Student: How does a helical minibinder grip a site where aromatic rings and cysteines sit among charged and polar side chains? The target is a eukaryotic peptide-methionine (S)-S-oxide reductase.

Target sequence: MDSSSASSIAQGPDDDIPAPGQEFAQFGAGCFWGVELAYQRLPGVTKTEVGYTQGLLHNPTYNDVCTGTTNHSEVVRVQYDPKECSFDSLLDVFWARHDPTTLNRQGNDVGTQYRSGIYYYTPEQEKAARDSLEKQQKVLNRKIVTEILPAKKFYRAEEYHQQYLAKGGRFGFKQSTEKGCNDPIRCYG

Starting binder, 84 residues: NAIEMRILVYKALLYINEYKDKFENKEKLFNYLKDNKKELGLSKITDNQIEHFIVEVDAEYKGMSKEEVKKDLQKKIEELKKLL

This is the structural model for those sequences.
Amino acid sequence: MDSSSASSIAQGPDDDIPAPGQEFAQFGAGCFWGVELAYQRLPGVTKTEVGYTQGLLHNPTYNDVCTGTTNHSEVVRVQYDPKECSFDSLLDVFWARHDPTTLNRQGNDVGTQYRSGIYYYTPEQEKAARDSLEKQQKVLNRKIVTEILPAKKFYRAEEYHQQYLAKGGRFGFKQSTEKGCNDPIRCYG
Amino acid sequence: NAIEMRILVYKALLYINEYKDKFENKEKLFNYLKDNKKELGLSKITDNQIEHFIVEVDAEYKGMSKEEVKKDLQKKIEELKKLL
């Protein structure tokens, strides 16, 4: 497979199918460990997966992405039941849990893989995302740099990344995934 | 460039593999690597990435000896250097 064919695959749509009656959304908001735990706690979210998207490399590994040279973003793909959880509820979590004004950075995590992004699957999701950005911009003094783009192929990250904080993280202390939990999320010890 | 960065990633994994038994726990290993990045030539590796690499060494090399891991990583670095 040549490089132009590989990048066409990576830039193609997310062909994965959510569970019947459910929907996908993808969000980049810095390191995906803490972002995933936040969504695990949201009522109506039925599945989360951390991974890589929007870049040019087909079948990337974490080691590829962390070079900052693939244009892949670290993301959480959220599966949700729209009867129980609106896309607007997912956006509320998104805006509350990261700084959307720092280009290609989240705190001390510098690189294009840590960029803020909302990746939509439907025109309704696109409109909701753009409307929410306008509202959020009114309460922030700095320009929001979040990209809003169609969802592209989702590359599931290595198994040791999945539900990392729920499984105990660095210190073995499991952080609760109980729906509605308000405990502080501890991403880096 | 991508090759140079990938060599740097494997170098970080090598240091983790070498030093993991020299520290009481992963927190002390993490703090050592974080505080000595310049001396180790890892200035472009973020603190978050160091934590990910500590987890990776345990997950991806489960069941291998330290010497086996060292040889595998050194071979990967040598192969990448041929592309420079």
């Amino acid at each position: 497979m040549d490089s132009s064919s590989a990048s066409s695959i990576a830039q193609g749509p997310d062909d994965d199918i959510p569970a019947p009656g459910q929907e996908f959304a993808q969000f980049g908001a810095g390191c995906f460990w803490g972002v995933e735990l936040a969504y695990q706690r949201l009522p109506g979210v039925t599945k989360t997966e951390v991974g890589y998207t929007q870049g040019l490399l087909h079948n990337p590994t974490y080691n590829d992405v962390c070079t900052g040279t693939t244009n892949h973003s670290e993301v959480v793909r959220v599966q949700y039941d729209p009867k129980e959880c609106s896309f607007d509820s997912l956006l509320d979590v998104f805006w509350a849990r990261h700084d959307p004004t720092t280009l290609n950075r989240q705190g001390n995590d510098v690189g294009t893989q840590y960029r803020s992004g909302i990746y939509y699957y439907t025109p309704e999701q696109e409109k909701a995302a753009r409307d929410s950005l306008e509202k959020q911009q009114k309460v922030l003094n700095r320009k929001i740099v979040t990209e809003i783009l169609p969802a592209k192929k989702f590359y599931r990250a290595e198994e040791y990344h999945q539900q990392y904080l729920a499984k105990g993280g660095r210190f073995g202390f499991k952080q609760s995934t109980e729906k509605g939990c308000n405990d502080p999320i501890r991403c880096y010890g | 460039n991508a090759i140079e960065m990938r060599i740097l990633v494997y170098k970080a994994l090598l240091y983790i593999n070498e030093y993991k038994d020299k520290f009481e726990n992963k927190e002390k290993l993490f703090n050592y690597l974080k505080d000595n990045k310049k001396e180790l030539g890892l200035s472009k590796i973020t603190d978050n990435q160091i934590e990910h690499f500590i987890v990776e060494v345990d997950a991806e090399y489960k069941g291998m000896s330290k010497e086996e891991v060292k040889k595998d990583l050194q071979k990967k670095i040598e192969e990448l250097k041929k592309l420079l």

Tutor: It has to cover the greasy surfaces while finding partners for the polar groups it buries. All the structures and binding effects here come from computation rather than measurement.

Student: Is the binder swap Gln49→Ile expected to weaken binding?

Tutor: Yes, weaker binding is predicted. On helix 3, glutamine rests against target Cys66 and hydrogen-bonds to its backbone. Isoleucine keeps the contact but not the bond, suggesting that this spot prefers a polar tip.

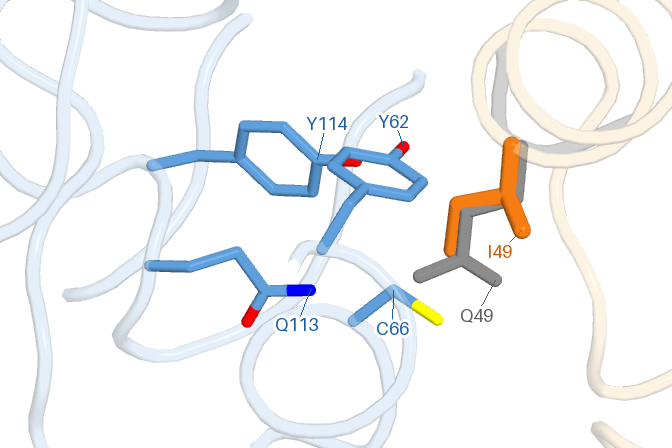
Gln49→Ile near target Cys66 and Tyr114, with the old side chain gray, the new one orange and target residues blue. These views use one predicted model apiece and draw its polar contacts as dashes; the text goes by what most predictions agree on, which may be fewer bonds.

Student: Does Arg6→Ala + Glu51→Asp improve binding?

Tutor: No, predicted binding is far worse, with no reliable pose. Arg6 on helix 1 ordinarily forms a salt bridge with target Asp64, while Glu51 on helix 3 pairs with target Arg170 and hydrogen-bonds to target Tyr164. Either shortening could be responsible.

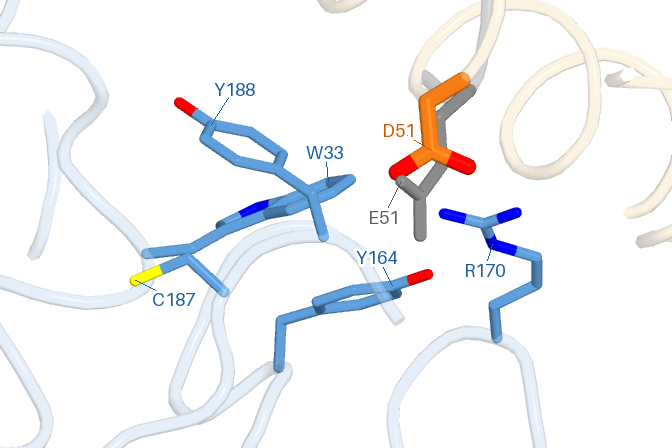
Glu51→Asp, overlaid on the earlier pose, near target Trp33, Tyr164 and Arg170.

Student: What's Thr46→Val + Gln49→Arg likely to do?

Tutor: It's predicted to diminish binding greatly. The binder's loop residue Thr46 only grazes target Asp109, Val110 and Tyr114, whereas Gln49 bonds to target Cys66. Arginine may be too bulky, but the mutant has no dependable pose and the swaps can't be separated.

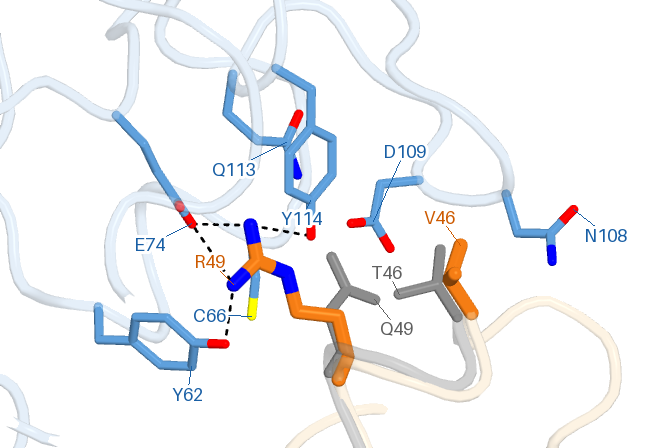
Thr46→Val + Gln49→Arg near target Cys66, Asp109 and Tyr114.

Student: Tell me if Val9→Ile compromises binding.

Tutor: It doesn't; it strengthens predicted binding, and this mutant becomes the running best. Both side chains reach from helix 1 to target Asn63 and Cys66, so the extra carbon may fill that space better. Binder Arg6 also settles against target Asp64. Binder Gln49 loses its bond to the target backbone, so that particular bond seems dispensable.

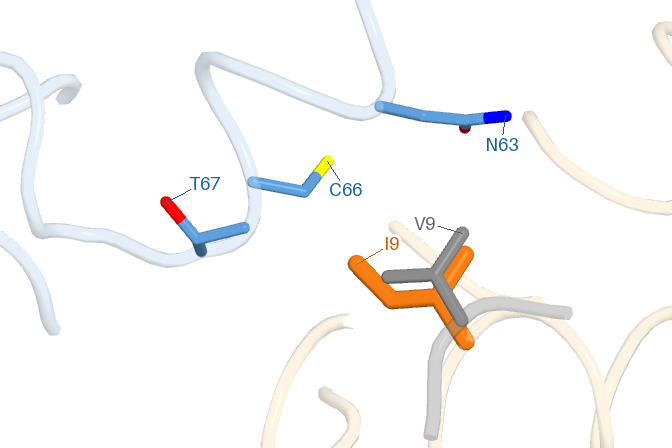
Val9→Ile beside target Asn63, Cys66 and Thr67.

Student: What's the verdict on Glu56→Asp?

Tutor: Unfavorable: much weaker computed binding. From helix 3, glutamate hydrogen-bonds to target Asn63 and lies against target Tyr160. The mutant can't be placed with confidence. Aspartate keeps the charge but is one carbon shorter, which points to lost reach.

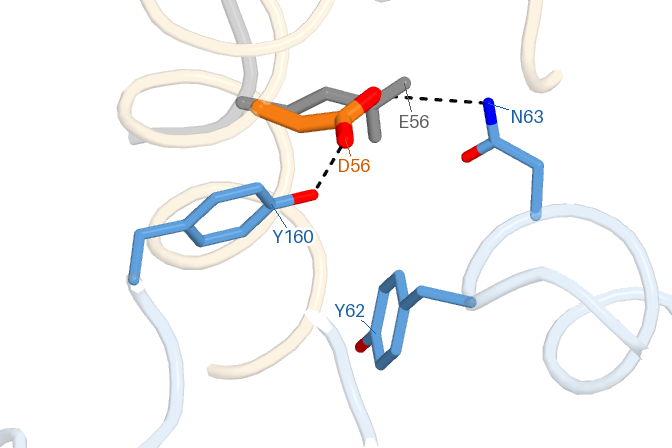
Glu56→Asp near target Asn63 and Tyr160.

Student: Would you keep His52→Tyr or drop it?

Tutor: Drop it; modelled binding suffers badly. This helix 3 histidine nestles among the target's Trp33, Tyr62 and His161, hydrogen-bonding to Tyr62. No convincing pose emerges with tyrosine, perhaps because it overfills the pocket.

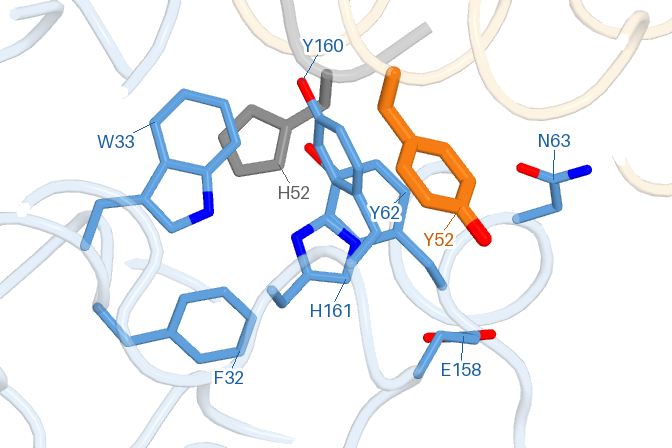
His52→Tyr among target Trp33, Tyr62 and His161.

Student: Would one expect His52→Leu + Ala59→Ile to bind less well than the running best?

Tutor: Yes, far weaker binding is expected, with the pose uncertain. Leucine lacks histidine's ring and hydrogen bonding, and isoleucine adds bulk where Ala59, farther along helix 3, meets target Tyr160. Either could hurt.

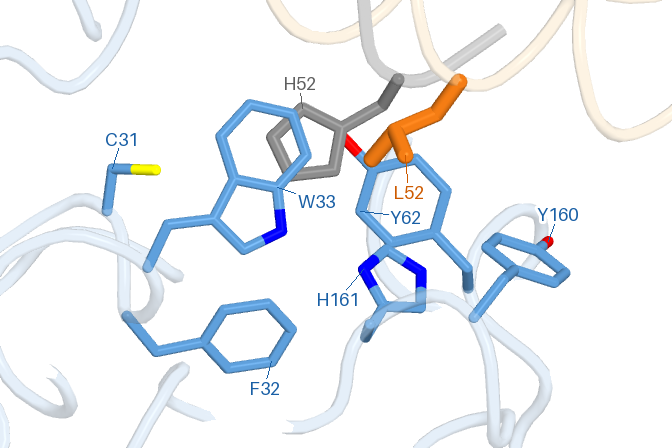
His52→Leu among target Phe32, Trp33, Tyr62 and His161.

Student: Does Leu13→Phe improve predicted binding?

Tutor: No, it's predicted to bind far worse. Leu13 on helix 1 only brushes target Asn63, and the mutant has no trustworthy pose. The contacts don't explain so large a loss.

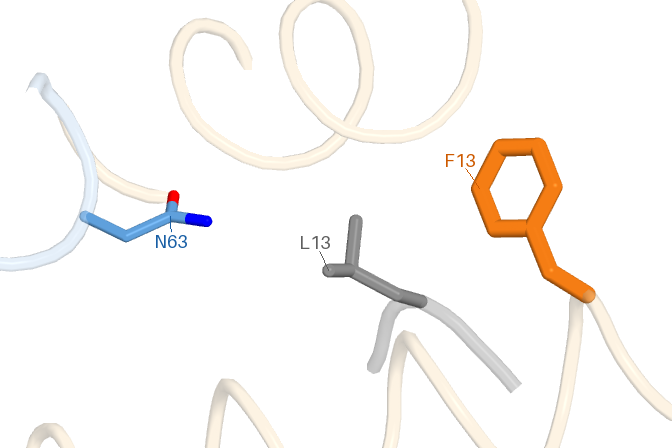
Leu13→Phe, overlaid on the earlier pose, near target Asn63.

Student: What's Asn48→His + Glu56→Gln likely to do?

Tutor: It's expected to enhance binding, and both swaps join the running best. On helix 3, histidine keeps asparagine's contacts with the target's Cys31 and Asp109, adding a hydrogen bond to that aspartate and contact with target Tyr188. Gln56 preserves glutamate's contacts without the charge. Binder Thr46 also bonds to target Asp109, while binder His52 gains target Phe32 but loses its bond to target Tyr62. Neither swap can take sole credit.

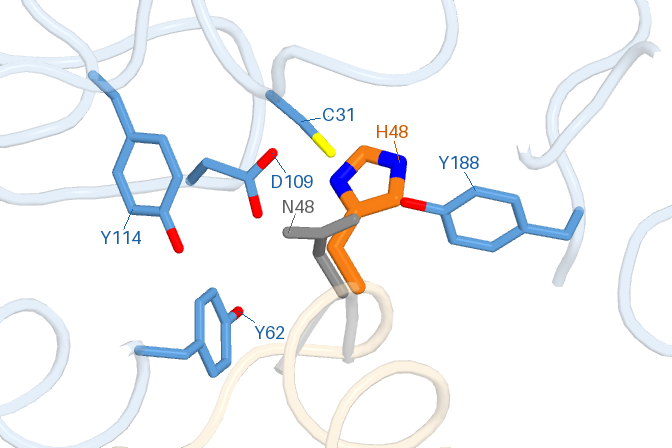
Asn48→His near target Cys31, Asp109 and Tyr188.

Student: Tell me if Leu13→Gln + Gln56→Ser compromises binding.

Tutor: Yes, predicted binding is severely compromised. Binder position 13 still just skims the target. Serine keeps contact with target Tyr160 but loses the bond to target Asn63, and binder Glu60 stops packing against that tyrosine. Lost reach again fits, though the other swap may contribute.

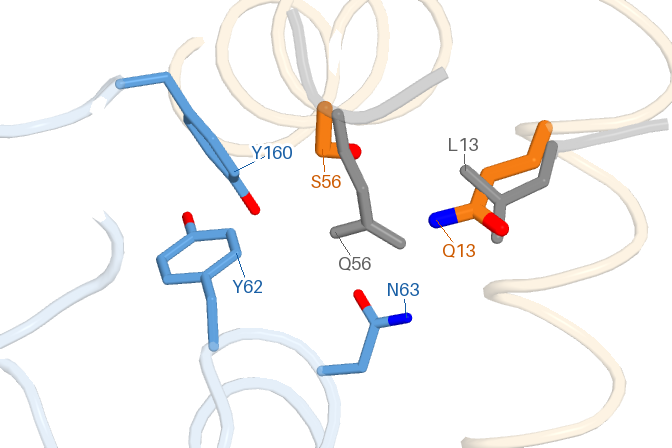
Leu13→Gln + Gln56→Ser near target Asn63 and Tyr160.

Student: What's the verdict on Glu27→Phe + Ile54→Val?

Tutor: Unfavorable: weaker modelled binding. On helix 2, phenylalanine keeps glutamate's contact with target Phe171 and adds target Arg170. Position 54 on helix 3 has no consistent target contact either way. The contacts leave this unexplained; losing a negative charge near arginine, or some internal packing, might matter.

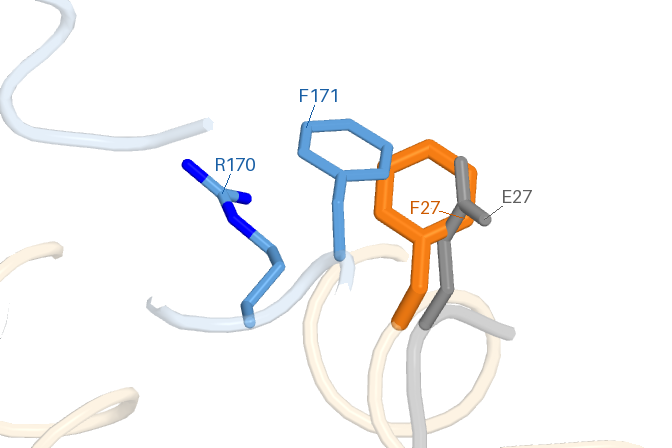
Glu27→Phe beside target Arg170 and Phe171.

Student: Keep or drop Phe53→His + Val55→Arg?

Tutor: Drop it; computed binding falls sharply. Both helix 3 positions lose a partner: 53 keeps target Tyr62 but not Cys66, and 55 keeps target Tyr164 but not Tyr160. These surfaces probably prefer nonpolar neighbors, though each swap's share is unknown.

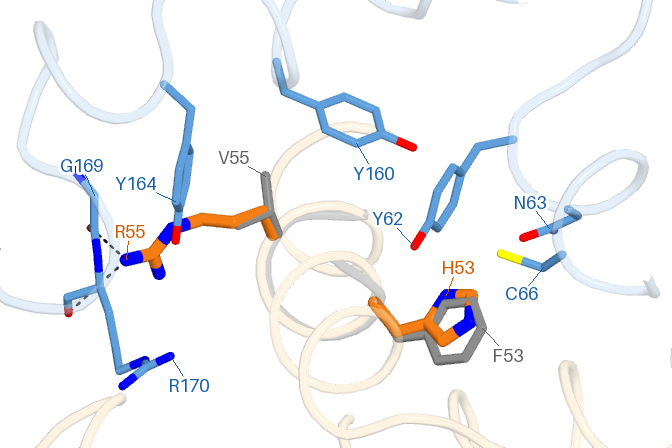
Phe53→His + Val55→Arg near target Tyr62, Cys66, Tyr160 and Tyr164.

Student: Is Glu60→Phe expected to bind less well than the running best?

Tutor: Yes, much weaker binding is predicted. Despite sitting near the like charge of target Glu158, this helix 3 glutamate touches and hydrogen-bonds to target Tyr160. Phenylalanine finds no lasting contact, and a new bond from binder Gln56 to that tyrosine apparently can't compensate.

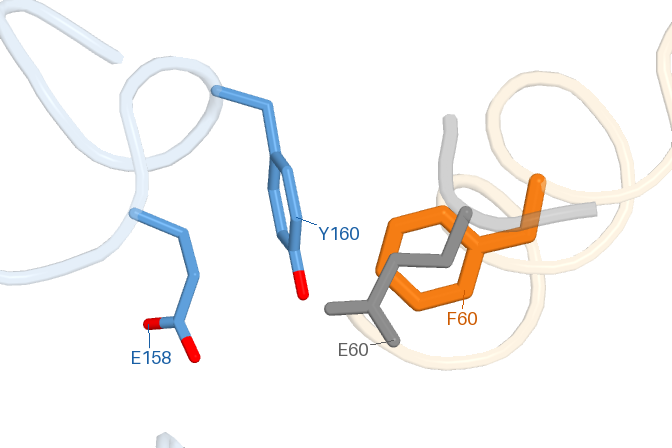
Glu60→Phe near target Glu158 and Tyr160.

Student: Does Gln49→Glu improve binding?

Tutor: No, predicted binding stays about the same, so the running best keeps glutamine. By now Gln49 touches target Cys66 and hydrogen-bonds to target Tyr114. Glutamate keeps both and adds a bond to target Gln113, perhaps offset by the cost of burying a charge.

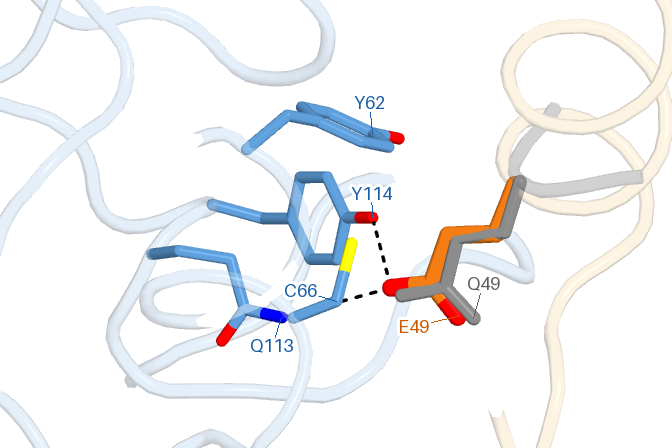
Gln49→Glu near target Cys66, Gln113 and Tyr114.

Student: What's Arg6→Tyr likely to do?

Tutor: It's predicted to enhance binding, so it's carried forward. Tyrosine replaces the salt bridge to target Asp64 with a hydrogen bond, and trades contact with target Asn63 for Thr67. A rigid ring with a polar tip may suit this patch better than a flexible, charged chain.

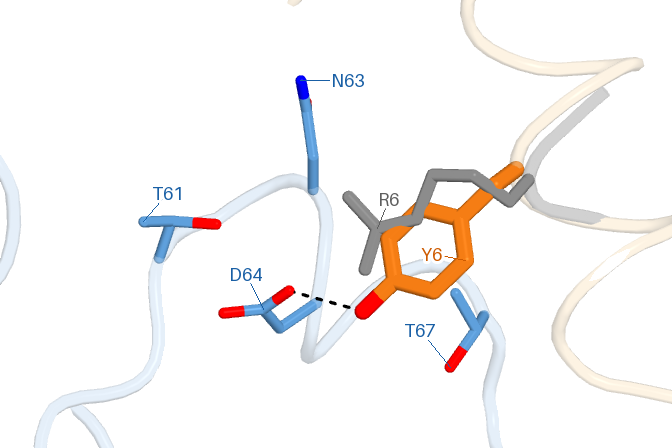
Arg6→Tyr near target Asn63, Asp64 and Thr67.

Student: Which design is best overall?

Tutor: The one carrying Arg6→Tyr + Val9→Ile + Asn48→His + Glu56→Gln. It's predicted to bind far better than the start, with a confidently modelled interface.

Final binder: NAIEMYILIYKALLYINEYKDKFENKEKLFNYLKDNKKELGLSKITDHQIEHFIVQVDAEYKGMSKEEVKKDLQKKIEELKKLL

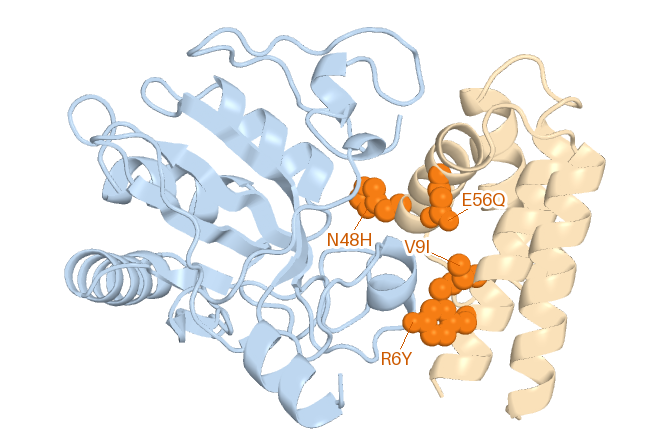
The final complex, with the target pale blue, the binder pale orange and side chains that differ from the start as orange spheres.

Student: So what does this target want from a binder?

Tutor: The predictions favor an interface carried by binder helix 3: His52 in the aromatic pocket, nonpolar Phe53 and Val55 against tyrosines, and Glu51 paired with target Arg170. Around these, they favor hydrogen bonds from binder His48 and Glu60, with glutamine or glutamate at 49 and 56. On helix 1, they favor isoleucine at 9 and a hydrogen-bonding ring at 6.

They argue against shortening binder position 56, putting isoleucine at 49, or placing large rings at 13, 52 or 60. The preferences at 48, 51, 53 and 55 are less certain, since they rest on paired swaps.